# Side-chain swaps in a nanobody against a 2Fe-2S ferredoxin-type protein

The target is a 2Fe-2S ferredoxin-type domain-containing protein from Chloroflexota.

Target sequence: MPKLTIRPLNVEIEAPEGATIMAAAQAQGYYWPTTCGGEGRCTTCACLVLRGMEHLSPRGRTEERVLVEERGRQVLEQPVRLACQARVHGGDVDVEKPGVRLPFALSPSSLGLAEGEE

Starting nanobody, numbered sequentially along the chain: QVQLVESGGGLVQAGGSLRLSCAASERNLFFYVMGWFRQAPGKEREFVAAIRWFSGVTDYADSVKGRFTISRDNNKNTISLQMNSLKPEDTAVYYCAAGSPRSSTLRESDVDHWGQGTQVTVSS

This is the structural model for those sequences.
Amino acid sequence: MPKLTIRPLNVEIEAPEGATIMAAAQAQGYYWPTTCGGEGRCTTCACLVLRGMEHLSPRGRTEERVLVEERGRQVLEQPVRLACQARVHGGDVDVEKPGVRLPFALSPSSLGLAEGEE
Amino acid sequence: QVQLVESGGGLVQAGGSLRLSCAASERNLFFYVMGWFRQAPGKEREFVAAIRWFSGVTDYADSVKGRFTISRDNNKNTISLQMNSLKPEDTAVYYCAAGSPRSSTLRESDVDHWGQGTQVTVSS
């Protein structure tokens, strides 16, 4: 199972083959910053790929257009991907994305409850 | 094309302070890592400090931790290096540097653009 490492939060999660970076993080309960809800129409979900770009699906035309519109053509020479569009294939990926976090850190014992008996 | 222009170098007594600035010509620095290297006479250029524009994360050489502070100004497309408690050993030409991040650290080999350098001299 491919692994996704997210910095600066410094967590490692499972990223199933074919999952987008953002969907993999959301499946593990992490908040991933976004304004368009993962529709690929904005760059709020963008991340820097520190390692494993070769393990991501190629940028599509729409992804490139959106990146260029907001950040200029220079961005195509940088290791930038829209996390809602980039799919994991064949290996581990390390990314930088500020603002990724667990929204609430609830200990199983903090409320005296077993897994959501409310 | 990124051009980097340093300013703020000069002569200062040991124990004093100095602030370096680096202005970048590129208006969209969002994904760059920027920082400072220095080269003393007869020595190899060495890393001083870096800031990742995207995350704001900073990194420092051990020899300057606690004395130097790197910061960015998004409005002016600049970074600054506040140098406090200066020592004669800090005497060097200081170079602004910028690179596209491929790793969590800024190594000299990662630098795509260099400034011209500014001399910092710390007298006893």

All structures and outcomes here are predictions from a structural model, and none has been verified by measurement.

1. Before I order Ser103Tyr, does it hurt binding? Yes, predicted binding suffers badly, so the starting design stays. Ser103, in the binder's CDR3 loop, only grazes target Leu50. With tyrosine there, the model cannot place the binder reliably, perhaps because the ring is too bulky for this edge of the interface.

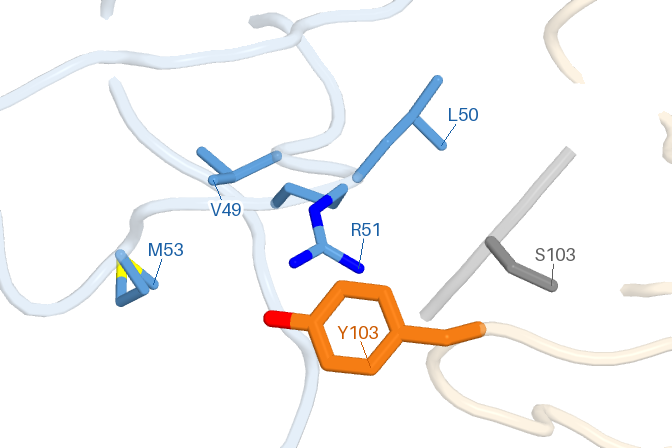
Ser103Tyr, with the old side chain gray, the new one orange, and target Val49, Leu50, Arg51 and Met53 blue. In every panel, a dashed line is a polar contact in that particular model; some don't hold up in repeat predictions, and the text doesn't count them.

2. Is the Pro101Val mutant a stronger or weaker binder than the best design so far? A much weaker one in the model, and it is dropped. Pro101 in CDR3 rests against target Leu48, whereas the mutant has no dependable docking position. Valine is also hydrophobic, so this version of the loop may rely on proline's rigidity.

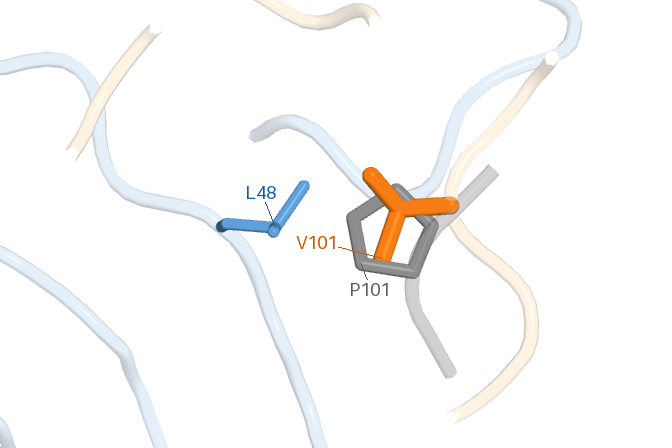
Pro101Val beside target Leu48.

3. Would Asn28Ser, Phe31Gly, Tyr32Gln and Pro101Phe together disrupt binding? Yes, the predicted disruption is severe, and none is kept. In CDR1, Phe31 covers target Ala46, Leu48, Arg71, Val75 and Val80, while Asn28 and Tyr32 merely brush the target. Removing that ring while altering Pro101's contact with target Leu48 could explain why no clear complex forms, but the swaps cannot be judged separately.

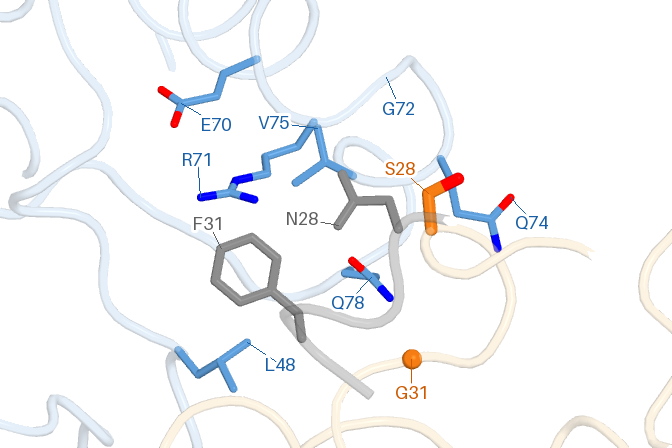
Phe31Gly and Asn28Ser overlaid on the earlier pose, near target Leu48, Arg71, Gly72 and Val75.

4. What happens to binding with Phe31Ser and Ser55Gly? It likely falls sharply, and the pair is discarded. Serine offers little to the largely hydrophobic patch under Phe31. In CDR2, Ser55 lies against target Pro8, Glu96 and Pro98 and hydrogen-bonds to Glu96, and glycine removes its side chain. Either change could account for the mutant's uncertain placement.

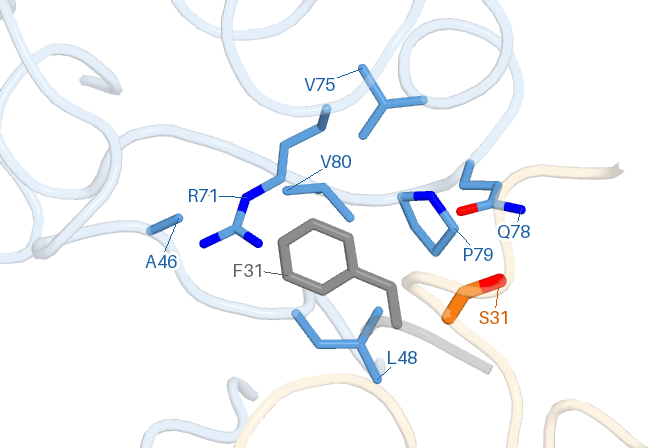
Phe31Ser among target Ala46, Leu48, Arg71, Val75 and Val80.

5. Do Phe31Thr and Pro101Val weaken or strengthen the binder's grip? They greatly weaken the modelled grip, so the starting design still stands. Both original side chains touch target Leu48, and without them no convincing complex emerges. Pro101Val is already harmful alone in this design, so the result says little about threonine.

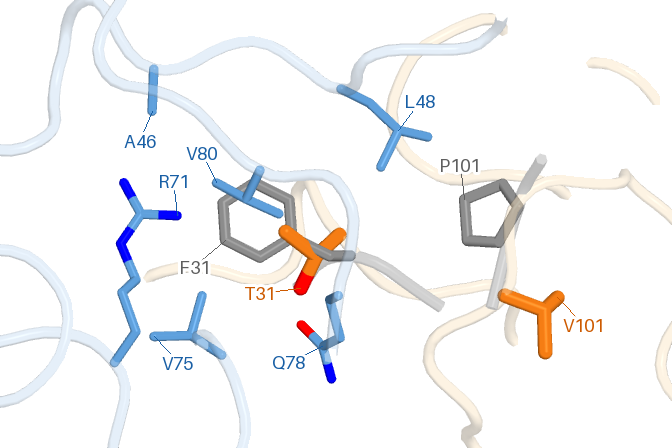
Phe31Thr and Pro101Val with target Leu48, Arg71, Gln78 and Val80.

6. Before Ser100Asp goes on the order sheet, does it hurt binding? No, it is predicted to help greatly, and this mutant becomes the best design so far. Ser100 in CDR3 skims target Gln78, and the aspartate has no lasting target contact. Nearby, however, Pro101 now meets target Pro79 and Arg102 meets target Leu50, while Ser55 loses touch with target Pro98. The benefit may be indirect, through a better-seated CDR3.

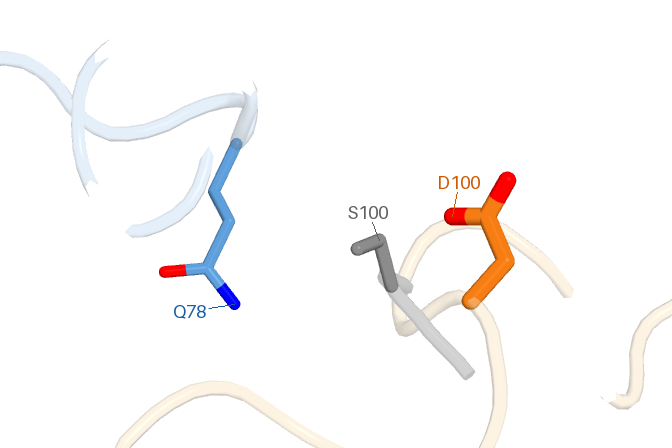
Ser100Asp beside target Gln78.

7. Which better describes Arg52Ile, stronger or weaker than the best design so far? Far weaker, by prediction, so arginine stays. Arg52 in CDR2 lies against target Glu96 and forms a salt bridge with it. Isoleucine has neither the reach nor the charge to do so, which probably explains why the mutant finds no reliable fit.

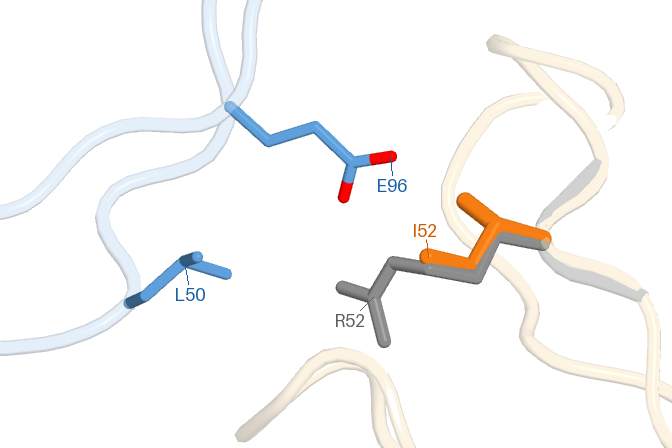
Arg52Ile overlaid on the earlier pose, with target Leu50 and Glu96.

8. Would Phe30Asp with Phe31Thr disrupt binding? No, the pair enhances predicted binding, and both are carried forward. Phe30 leans on target Arg71, whereas Asp30 forms a salt bridge with it. Thr31 keeps Phe31's contact with target Gln78 but gives up Leu48, Arg71, Val75 and Val80, and the binder's Pro101 leaves target Pro79. Charge pairing may outweigh the lost hydrophobic contact, though neither swap is tested alone.

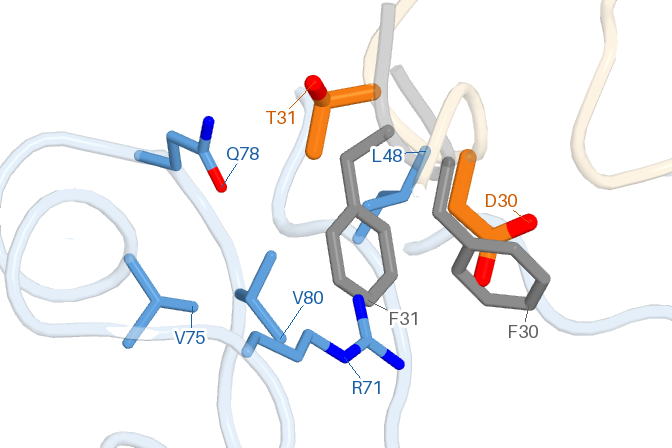
Phe30Asp and Phe31Thr with target Leu48, Arg71, Val75, Gln78 and Val80.

9. What happens to binding in the Thr31Glu mutant? It likely drops a long way, so threonine is retained. Thr31 sits against target Gln78, and with glutamate the binder's position becomes uncertain. A longer, charged side chain may be costly to bury near the target's hydrophobic Leu48 and Val80.

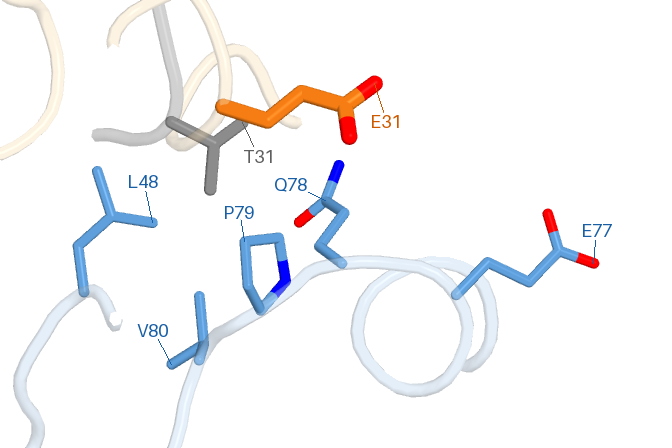
Thr31Glu near target Leu48, Glu77, Gln78, Pro79 and Val80.

10. Could you tell me whether Asp30Met with Ser55Lys weakens or strengthens the grip? It weakens the computed grip greatly, and neither swap is kept. Methionine cannot replace Asp30's salt bridge to target Arg71, and lysine is much longer than Ser55, which nestles against target Pro8 and Glu96. Either could be why the model settles on no clear arrangement.

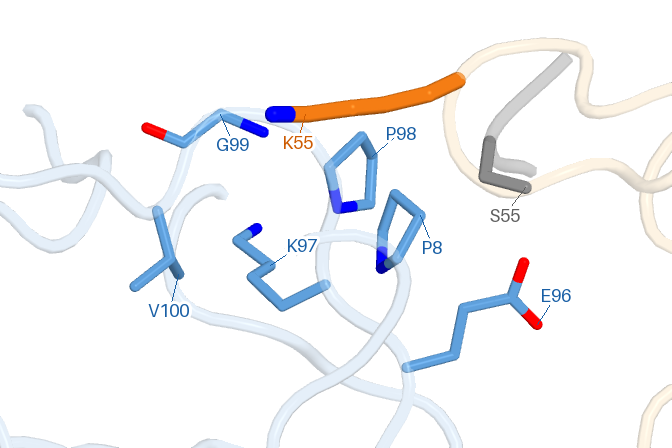
Ser55Lys overlaid on the earlier pose, near target Pro8, Glu96, Lys97 and Pro98.

11. Before I order Phe54Ile, does it hurt binding? Yes, predicted binding suffers heavily, so phenylalanine stays. Phe54 in CDR2 spans target Cys47, Leu48, Glu96, Lys97 and Pro98, while the mutant cannot be docked with any certainty. Hydrophobicity alone seems insufficient here, and the broad, flat ring probably matters.

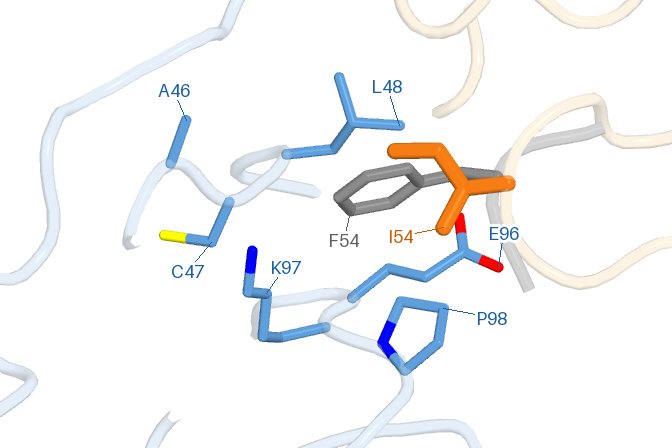
Phe54Ile among target Cys47, Leu48, Glu96, Lys97 and Pro98.

12. Is a mutant with Pro101Val, Ser104Glu, Thr105Arg and Asp110Asn stronger or weaker than the best design so far? Stronger, the model predicts, and all these CDR3 swaps are adopted. Val101 keeps proline's contact with target Leu48 and adds Leu50. Glu104 forms a salt bridge to target Arg51, where serine has no steady partner. Binder positions 105 and 110 make no consistent contact before or after, and Thr31 gains target Pro79. No single swap can take the credit, but valine, harmful in mutant 2, is evidently acceptable in these new surroundings.

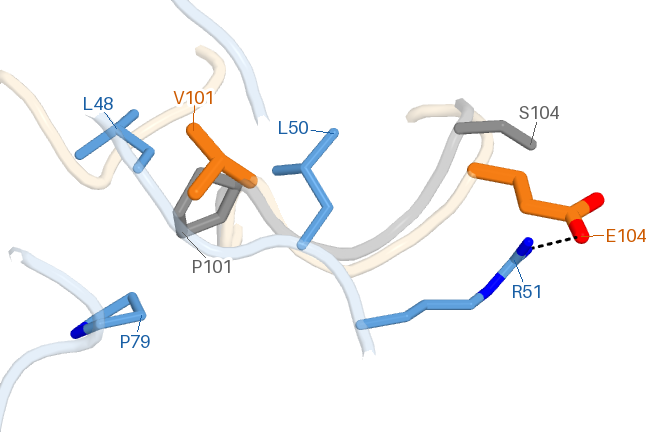
Pro101Val and Ser104Glu with target Leu48, Leu50, Arg51 and Pro79.

13. Would Asp30Gly, Phe54Leu, Ser55His and Val57Ala disrupt binding? Yes, modelled binding is badly disrupted, and the set is rejected. It removes the charge that pairs with target Arg71, replaces Phe54's ring, enlarges the side chain beside target Glu96 and trims Val57, which touches target Pro8. No trustworthy complex results, and the blame cannot be divided.

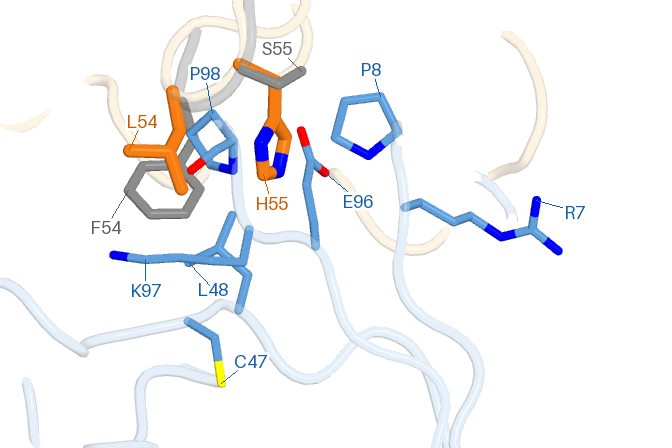
Phe54Leu and Ser55His overlaid on the earlier pose, near target Pro8, Leu48, Glu96 and Pro98.

14. What happens to binding with Ser55Lys alone? It likely falls steeply, so serine remains. Lysine might seem a natural partner for target Glu96, yet the mutant has no well-defined placement. Ser55 hydrogen-bonds to that glutamate while fitting against target Pro8, which suggests that small size matters more here than opposite charge.

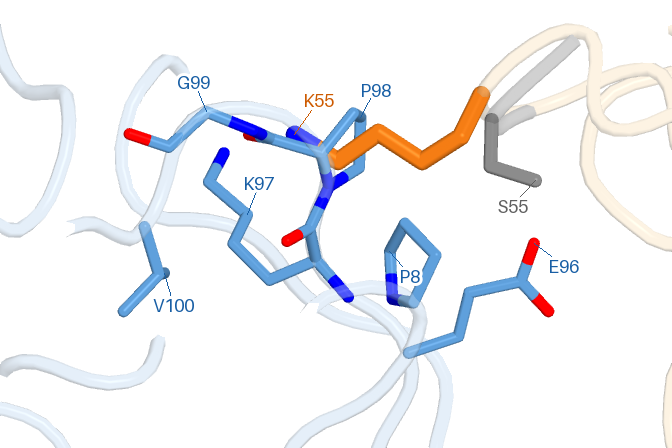
Ser55Lys laid onto the earlier pose, with target Pro8 and Glu96 through Val100.

15. Do Asn28Ile and Phe54Asn weaken or strengthen the grip? They weaken the predicted grip considerably, and both are dropped. Asn28 has only a glancing contact with target Arg71, whereas Phe54 lies across the target strands bearing Leu48 and Glu96. Trading that ring for a small polar group is the likelier cause of the unresolved docking, in line with mutant 11.

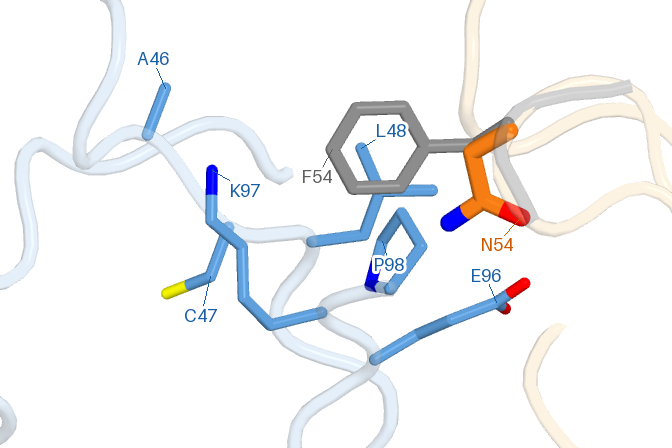
Phe54Asn overlaid on the earlier pose, with target Cys47, Leu48, Glu96, Lys97 and Pro98.

16. Before I order Thr31Phe, Glu104Ala, Asn110Asp and Asp112Pro together, do they hurt binding? Yes, computed binding suffers greatly, and the best design so far is unchanged. Phe31 keeps threonine's contacts with target Gln78 and Pro79 and adds Leu48 and Val80, but Ala104 loses the salt bridge to target Arg51. Binder positions 110 and 112 have no steady target contact either way. The lost bridge, or a CDR3 distorted by proline, may outweigh the added packing.

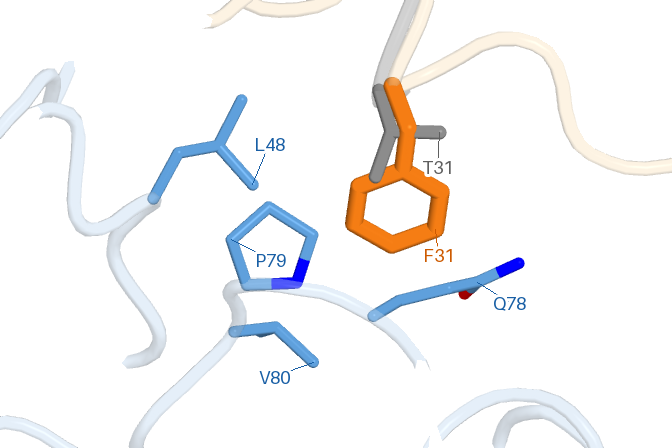
Thr31Phe with target Leu48, Gln78, Pro79 and Val80.

17. Which describes the mutant with Thr31Ser, Arg52Leu, Ser55Arg and Val57Thr, a stronger binder or a weaker one? A far weaker one in prediction, and it is set aside. Leucine cannot reproduce Arg52's salt bridge to target Glu96, and arginine may crowd Ser55's site. The other swaps reduce the hydrophobic surface offered to target Gln78, Pro79 and Pro8. The model finds no credible fit, and mutant 7 suggests that losing Arg52 could be enough.

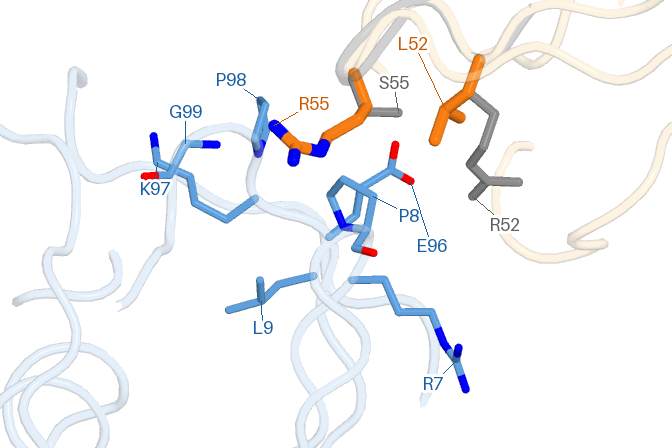
Ser55Arg and Arg52Leu overlaid on the earlier pose, near target Arg7, Pro8, Glu96 and Pro98.

18. Would Asp30Phe with Asn110Asp disrupt binding? Yes, a large loss is predicted, with no reliable placement, and neither swap is kept. Asn110 has no lasting target contact, so the lost salt bridge from Asp30 to target Arg71 is the more direct suspect, though it is not isolated. The starting design accommodates Phe30, possibly because Phe31 sits beside it.

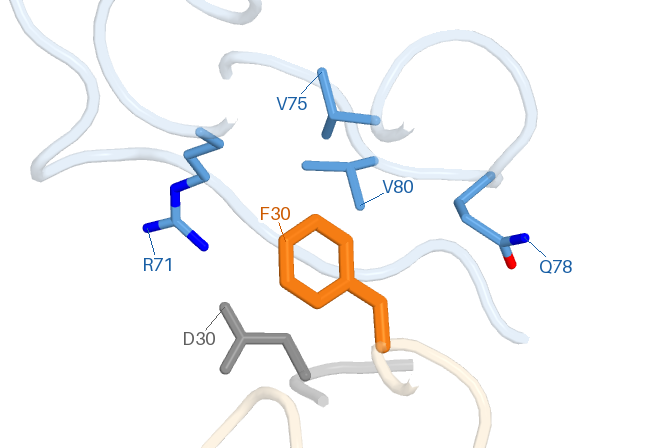
Asp30Phe near target Arg71, Val75, Gln78 and Val80.

The best design overall is mutant 12, which carries Phe30Asp, Phe31Thr, Ser100Asp, Pro101Val, Ser104Glu, Thr105Arg and Asp110Asn. It is predicted to bind far better than the starting nanobody, and its interface is modelled with confidence.

Final sequence: QVQLVESGGGLVQAGGSLRLSCAASERNLDTYVMGWFRQAPGKEREFVAAIRWFSGVTDYADSVKGRFTISRDNNKNTISLQMNSLKPEDTAVYYCAAGDVRSERLRESNVDHWGQGTQVTVSS

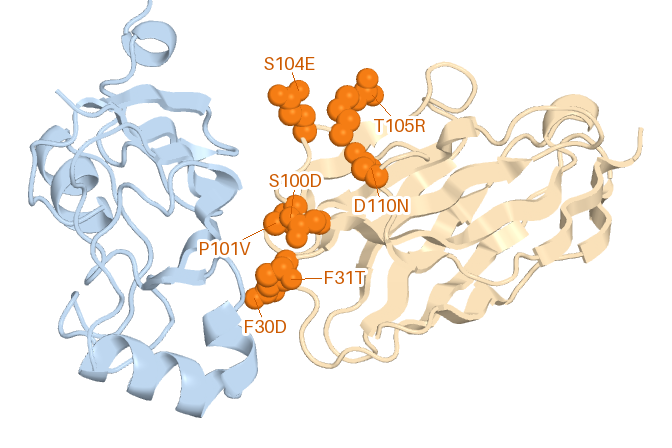
The whole final complex, with the target pale blue, the binder pale orange and the side chains that differ from the start as orange spheres.

Against this target, the predictions favor hydrophobic contact around its Leu48 and Leu50, flanked by complementary charges. In the binder's CDR2, that means an aromatic ring at 54, arginine at 52 for target Glu96, and a small hydrogen-bonding serine at 55, with Val57 against target Pro8. Single swaps support the choices at 52, 54 and 55.

In CDR1, they favor aspartate at 30 facing target Arg71, together with a compact, neutral threonine at 31. In CDR3, they favor Asp100, apparently for loop shape, Val101 and Arg102 against target Leu50, and Glu104 facing target Arg51. The gains at binder positions 30, 31, 101 and 104 come from grouped swaps, so those groups are best carried over whole.

The predictions argue against removing the salt bridges, replacing the Phe54 ring, putting bulky side chains at binder positions 55 or 103, or placing glutamate at 31. They also caution against assuming that a swap such as Pro101Val behaves alike in every design.